Scientist: The target is a TonB C-terminal domain-containing protein from Emticicia, possibly just one domain of it: MKKLFITLSIVLIGVFSAKAQTNETVYEKVDVMPEYPGGMTEMFNFIGKKLKYPEQAVKANIIGKVIVKIIIEKDGSVNSVSFLKGIGFGCDEEVERIVKIMPKWQAGLKDGKPVRTSFVLPVMFALDNTKKSK

The starting minibinder is: SQLMIIPMMILELIQFIKDFPKWLRDARRELEDEDSDLDDEEKEELREEVKKRKRQFPIRVKDMIDDILLVPEVVLNQ

Here is the predicted structure of the unmutated complex.
Amino acid sequence: MKKLFITLSIVLIGVFSAKAQTNETVYEKVDVMPEYPGGMTEMFNFIGKKLKYPEQAVKANIIGKVIVKIIIEKDGSVNSVSFLKGIGFGCDEEVERIVKIMPKWQAGLKDGKPVRTSFVLPVMFALDNTKKSK
Amino acid sequence: SQLMIIPMMILELIQFIKDFPKWLRDARRELEDEDSDLDDEEKEELREEVKKRKRQFPIRVKDMIDDILLVPEVVLNQ
């Protein structure tokens, strides 16, 4: 029984190691850019529908763009988020959450083959001024 | 393409610059209109909102320009 659990632990460690694999080239320029399902209009609609304005950001009246660089993998999945500009107050974490729940994209193509591609994504945090009364 | 993001951000900036003076004129007209549906408290809230938006307008424009300039460094270095 213990030997079987040790074997399962080794497999689990192997899975973690595979997830840490980041040695393949990430392209900034490709022949065909990666595309969100339905295009940029649907991407921004998805972001707008999923965005939960952090309470601390509402209370502090925080407005602005969080700008991230994401990596679209060969299979279209999106896992890597790096920040070009954060605004804090929970907004940066909210952008990470939204990116991680995105459906698979159509991967970028170089020489007809799927490649890892970077994509710059701005996410706007704006208050609609619904503070009508005190 | 990803290059469409920059024109979209520029159009957003242009729309914001165009919309603010129009909003400001409409708000000032409402405040000066004695037949307005707004009561005195609502008019005072509108005065405070005008003051706030006038202060914030140049700050937001600068922030939007800075965002536009940040994105090309990643996109245009291809």

Colleague: All the structures and binding outcomes here are computed predictions, and none has been measured.

Scientist: How does the candidate with binder mutations I5W, M9E and Q78E compare with the start?

Colleague: It is less likely to bind, by the model. The first helix gains a bulky ring and a negative charge, and the tail turns acidic. Neither design settles into a reliable position on the target, so contacts can't explain the drop. The start remains the incumbent.

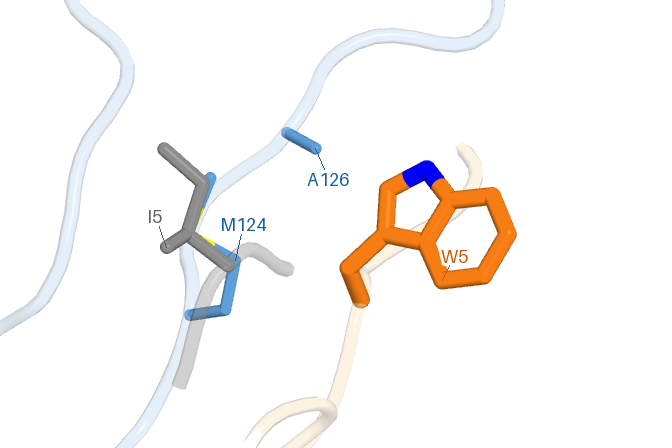
Binder mutation I5W near the target's M124 and A126, with the old side chain gray, the new one orange and target residues blue. The close-ups each come from a single predicted structure, whose polar contacts are dashed; some don't hold up in repeat predictions, and the text doesn't count them.

Scientist: What about K52Y, D63W and L70Q in the second helix?

Colleague: The model again makes binding less likely. Two charges become aromatic rings and a leucine turns polar, but placement stays uncertain, leaving the cause open.

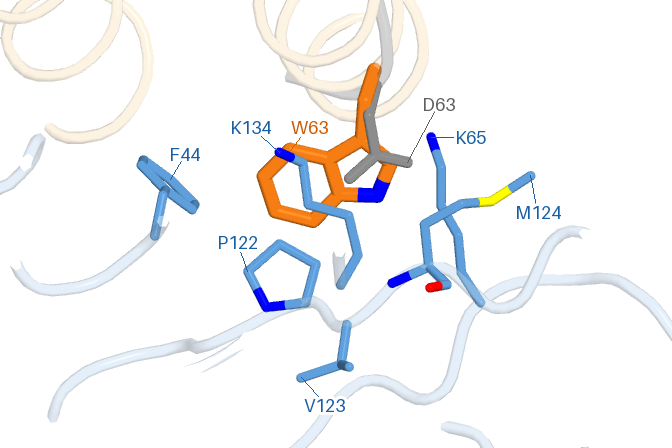
D63W with the target's F44, K65, P122, V123, M124 and K134.

Scientist: And Q2Y, I5M and E12S in the first helix?

Colleague: The predicted chance of binding falls. These add a ring, make a hydrophobic side chain more flexible and remove a charge, with no trustworthy interface to interpret.

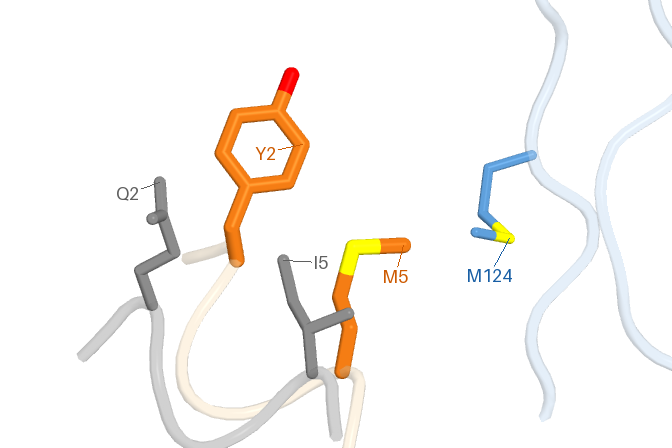
Q2Y and I5M with the target's M124.

Scientist: Suppose I5M is paired with D63I.

Colleague: That is also less likely to bind, by the model. The second helix trades an acid for a hydrophobic group, and the binder still has no well-defined position.

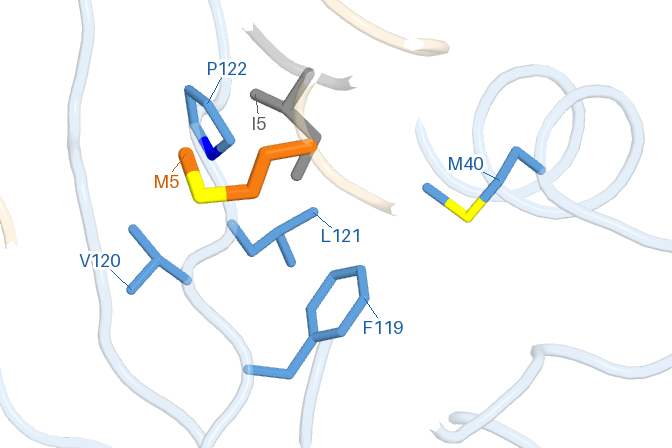
I5M with the target's M40, F119, V120, L121 and P122.

Scientist: What do K52R and Q56E do?

Colleague: They leave predicted binding about level. The second helix keeps one positive charge and gains a negative one, without resolving how the binder docks. Neither is carried forward.

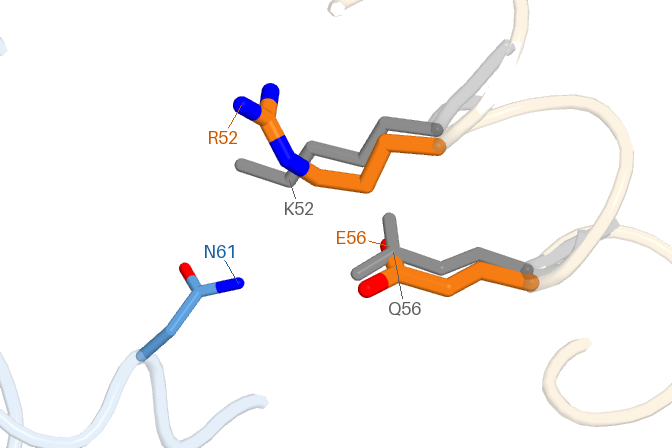
K52R and Q56E with the target's N61.

Scientist: How about E45A and D67E?

Colleague: By the model, binding becomes less likely. One acid in the second helix is removed and another lengthened. With docking still uncertain, I can't blame either, and the start stays the incumbent.

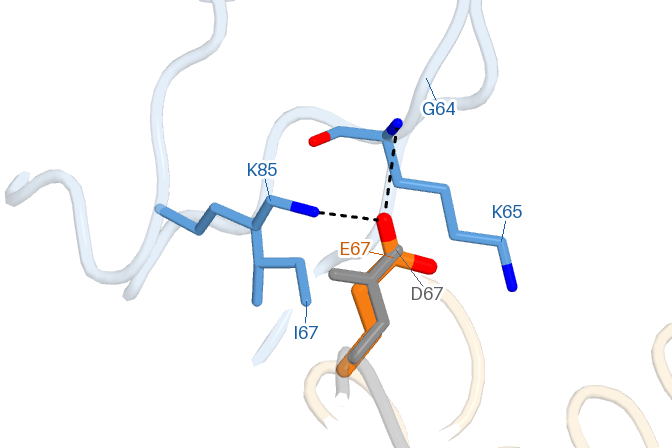
D67E with the target's G64, K65, I67 and K85.

Scientist: What happens with P7I, R29K and K52R?

Colleague: This candidate is far more likely to bind, by the model, and becomes the incumbent. It now takes a definite position, although binder I7 and K29, in the first helix, make no consistent target contact, and R52 only grazes the target's N129.

Scientist: Then where might the gain come from?

Colleague: Proline lacks a backbone amide hydrogen and can distort a helix, so P7I may steady the first one. That is an inference, since the three arrive together, though K52R brought no clear gain alongside Q56E.

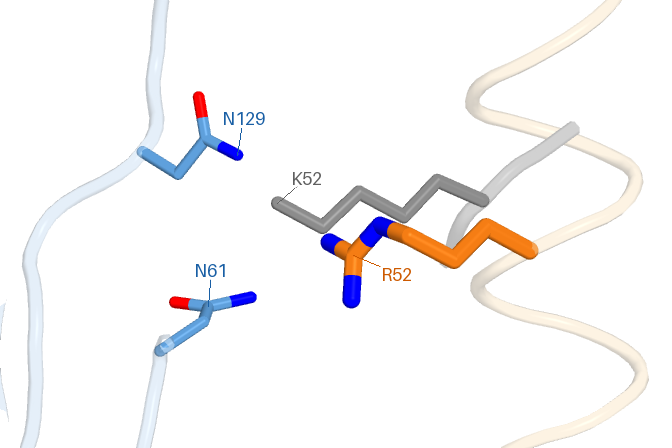
K52R with the target's N61 and N129.

Scientist: On that incumbent, what do S1E, E42D and E49D give?

Colleague: A lower likelihood of binding in the model, so they are dropped. In the incumbent, the binder's terminal S1 brushes the target's E28 and M33, its E49 skims the target's N129, and its E42 has no regular partner. The candidate's placement becomes unreliable. A new acid might repel the target's E28, and two aspartates might weaken the second helix, since aspartate favors helices less than glutamate does.

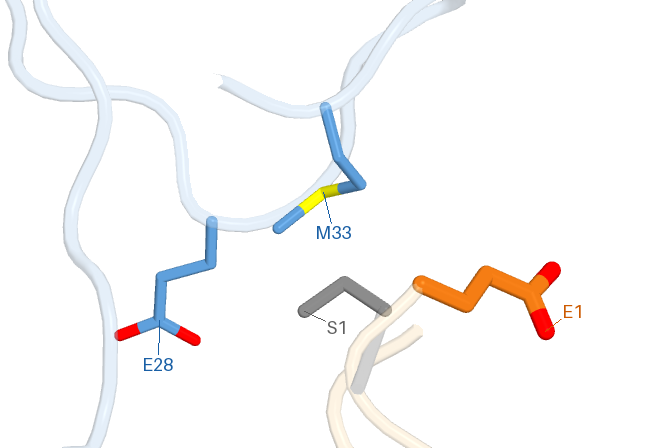
S1E with the target's E28 and M33.

Scientist: And D63M, V71Y and Q78G?

Colleague: The model rates this far less likely to bind. Binder D63 forms a salt bridge with the target's K85, which neutral methionine cannot do. Binder V71 lightly touches the target's V120, where tyrosine may be too large, while Q78 has no steady partner. The defined docking disappears, plausibly through lost charge pairing, crowding or both.

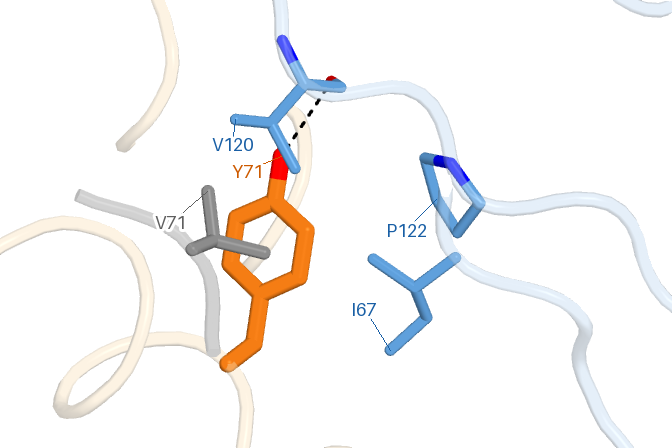
V71Y with the target's I67, V120 and P122.

Scientist: What about W23F in the first helix and V61L in the second?

Colleague: Tighter binding is predicted, and this becomes the incumbent. Neither position consistently touches the target, before or after. Elsewhere, though, binder V71 now rests against the target's I67, and binder V74 against its L84. Perhaps the two hydrophobic swaps adjust how the helices fit together, bringing those valines onto nonpolar side chains of the target's strands.

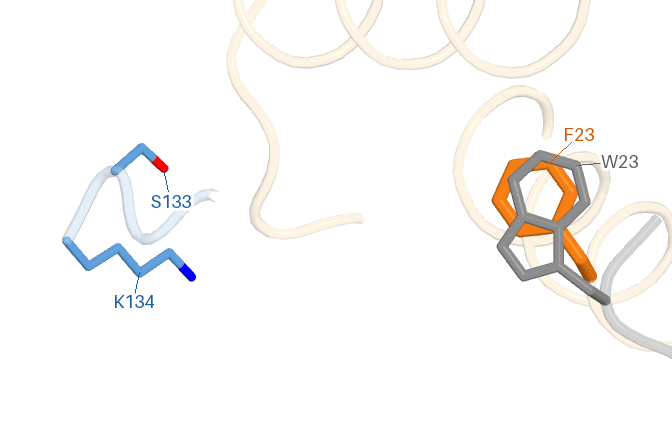
W23F with the target's S133 and K134.

Scientist: How do I5D, V74P and Q78D fare?

Colleague: Binding becomes far less likely, by the model. In the incumbent, binder I5 nestles among the target's M40, F44 and P122, V74 meets its L84, and Q78 lies against its E28. The candidate has no dependable placement. Each mutation has a plausible cost: charge in a hydrophobic patch, proline in a helix, and one acid beside another.

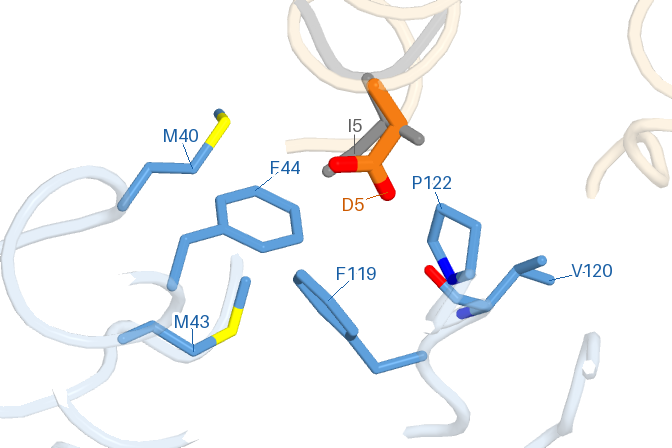
I5D with the target's M40, M43, F44, F119, V120 and P122.

Scientist: And E34D with D40E?

Colleague: Predicted binding is essentially unchanged, so the incumbent stays. Both keep their charge, one in the connecting loop and one in the second helix, and neither has a lasting target contact in either design.

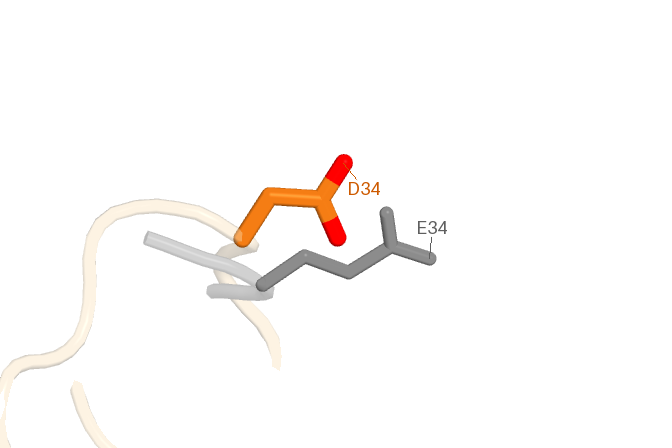
E34D, with no target residue close enough to draw.

Scientist: What comes of I5F, D67Y and L76H?

Colleague: The modelled chance of binding drops sharply, and the docking becomes uncertain. Binder D67 lies against the target's I67 and K85, forming a salt bridge with the lysine that tyrosine can't keep. Phenylalanine stays hydrophobic but may not fit I5's place among the target's M40, F44 and P122. Binder L76 has no steady contact to lose. Their separate effects are unknown.

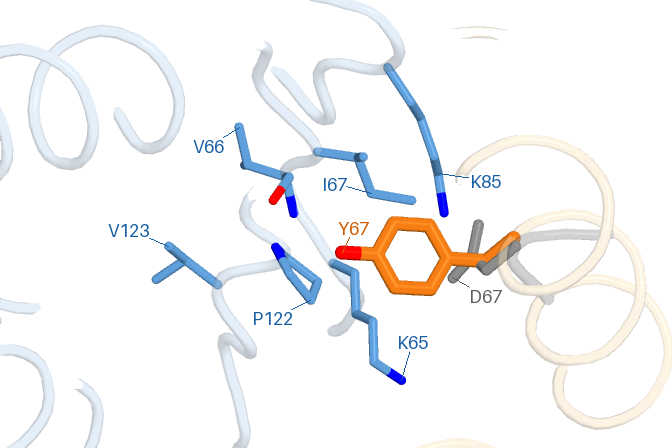
D67Y with the target's K65, V66, I67, K85, P122 and V123.

Scientist: How about E12W, L70E and V75M?

Colleague: That candidate is much less likely to bind, by the model. Binder E12 pairs its charge with the target's K65, while L70 and V75 cover the target's L84 and V120. The mutations remove the pairing acid, put a charge at one hydrophobic contact and lengthen the side chain at the other. Any could contribute to the loss of a reliable position.

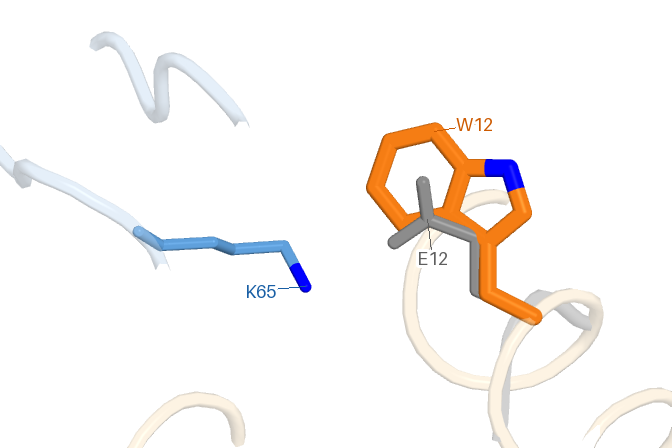
E12W with the target's K65.

Scientist: What about R28Q, E34D and P72M?

Colleague: This is predicted to bind far more tightly, and it takes over as the incumbent. None of the three positions holds a target contact before or after, so contacts don't explain it. Removing a proline may regularize the second helix near binder L70, V71, V74 and V75. E34D changed little alongside D40E, but R28Q, in the first helix, could contribute too.

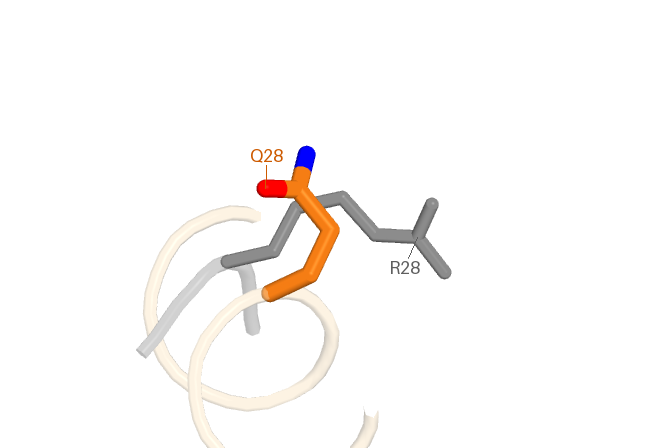
R28Q, with no target residue close enough to draw.

Scientist: And M8H, E12P and E49P?

Colleague: The model finds binding far less likely. In the incumbent, binder M8 leans on the target's F44, E12 bridges to its K65, and E49 lies against its K132. No convincing placement survives. Histidine is more polar than methionine, and the prolines remove two acids while probably disturbing both helices.

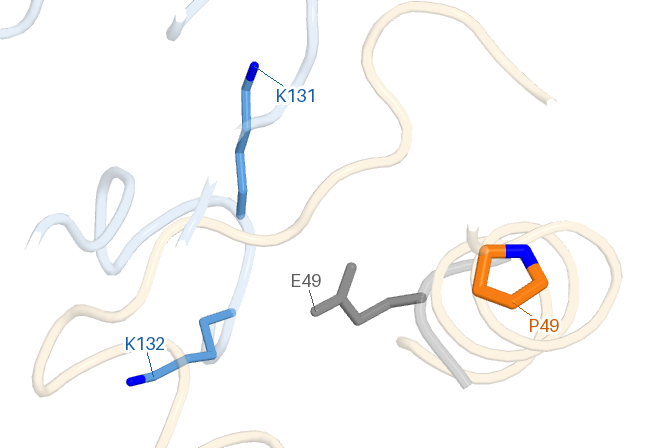
E49P with the target's K131 and K132.

Scientist: What do Q56E and E73K change?

Colleague: Very little in predicted binding, and neither is kept. Binder position 56 goes from no regular contact to grazing the target's N61. Position 73 reverses its charge and still has no target partner, which may be why that is tolerated.

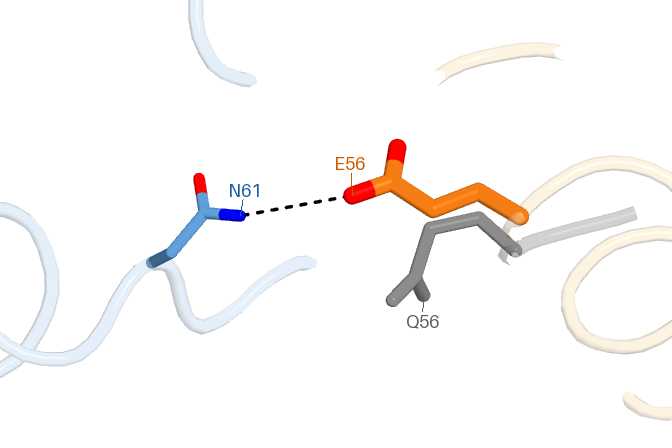
Q56E with the target's N61.

Scientist: How does E49Y with D67Q do?

Colleague: It is predicted to bind far more weakly, so the incumbent stands. Binder Y49 touches the target's T130, where E49 met its K132. Binder Q67 still lies against the target's I67 and K85 and also reaches its K65, but the salt bridge is gone. Both mutations remove an acid beside a target lysine, suggesting that touching alone doesn't replace charge pairing, though neither is isolated.

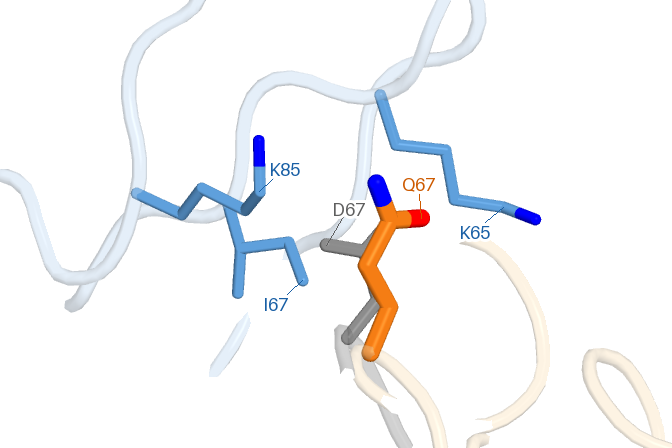
D67Q with the target's K65, I67 and K85.

Scientist: And L11G with K62V?

Colleague: Predicted binding stays about the same, and the incumbent is kept. These positions, one in each helix, make no consistent target contact in either design. Glycine and valine favor helices less than the residues they replace, but no clear penalty shows.

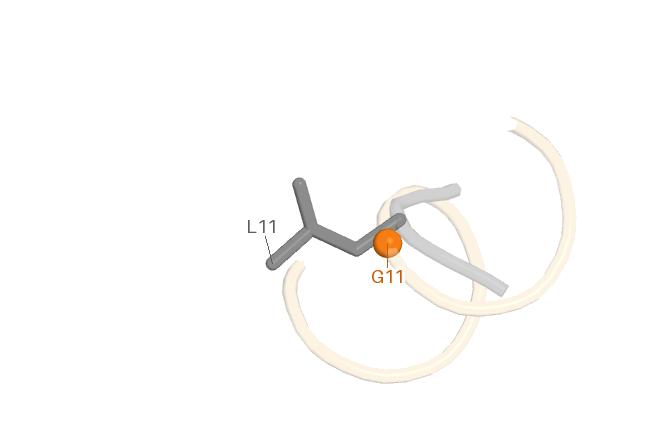
L11G, with no target residue close enough to draw.

Scientist: Which design is best overall?

Colleague: The one carrying P7I, W23F, R28Q, R29K, E34D, K52R, V61L and P72M. By the model, it is far more likely to bind than the start, and its interface is confidently placed. Its sequence is: SQLMIIIMMILELIQFIKDFPKFLRDAQKELEDDDSDLDDEEKEELREEVKRRKRQFPIRLKDMIDDILLVMEVVLNQ

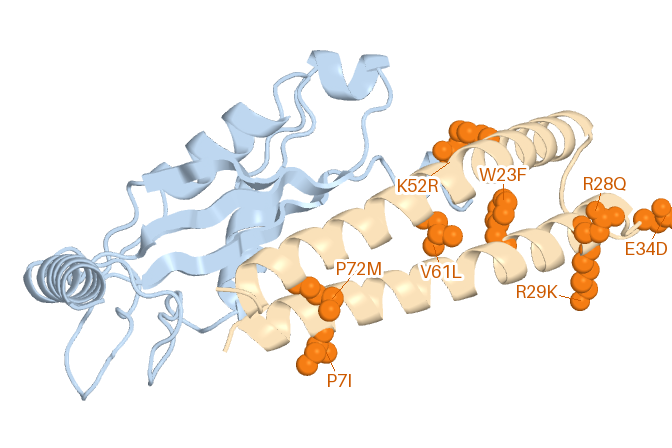
The whole final complex, with the target pale blue, the binder pale orange and side chains that differ from the start as orange spheres.

Scientist: So what does this target want from a binder?

Colleague: The predictions favor two helices presenting aliphatic side chains, flanked by acids. On the binder's first helix, I5 meets the target's M40, F44 and P122, M8 its F44, and M9 its K65. Binder Q2 contacts the target's M33, F119 and V120, with its polar side chain hydrogen bonding to the V120 backbone. On the second helix, L70 and V74 cover the target's L84, V71 its I67 and V120, and V75 its V120.

Negative charges suit the target's lysines. Binder E12 pairs with K65, D63 and D67 both pair with K85, and E49 lies against K132.

All those binder residues are present from the start, so the predicted gains probably come from supporting them better, and two of the three include removing a helical proline. Since mutations come in groups, individual credit is uncertain. Still, the predictions favor keeping those acids and avoiding prolines within the helices, as well as charges or bulky rings at the hydrophobic contacts.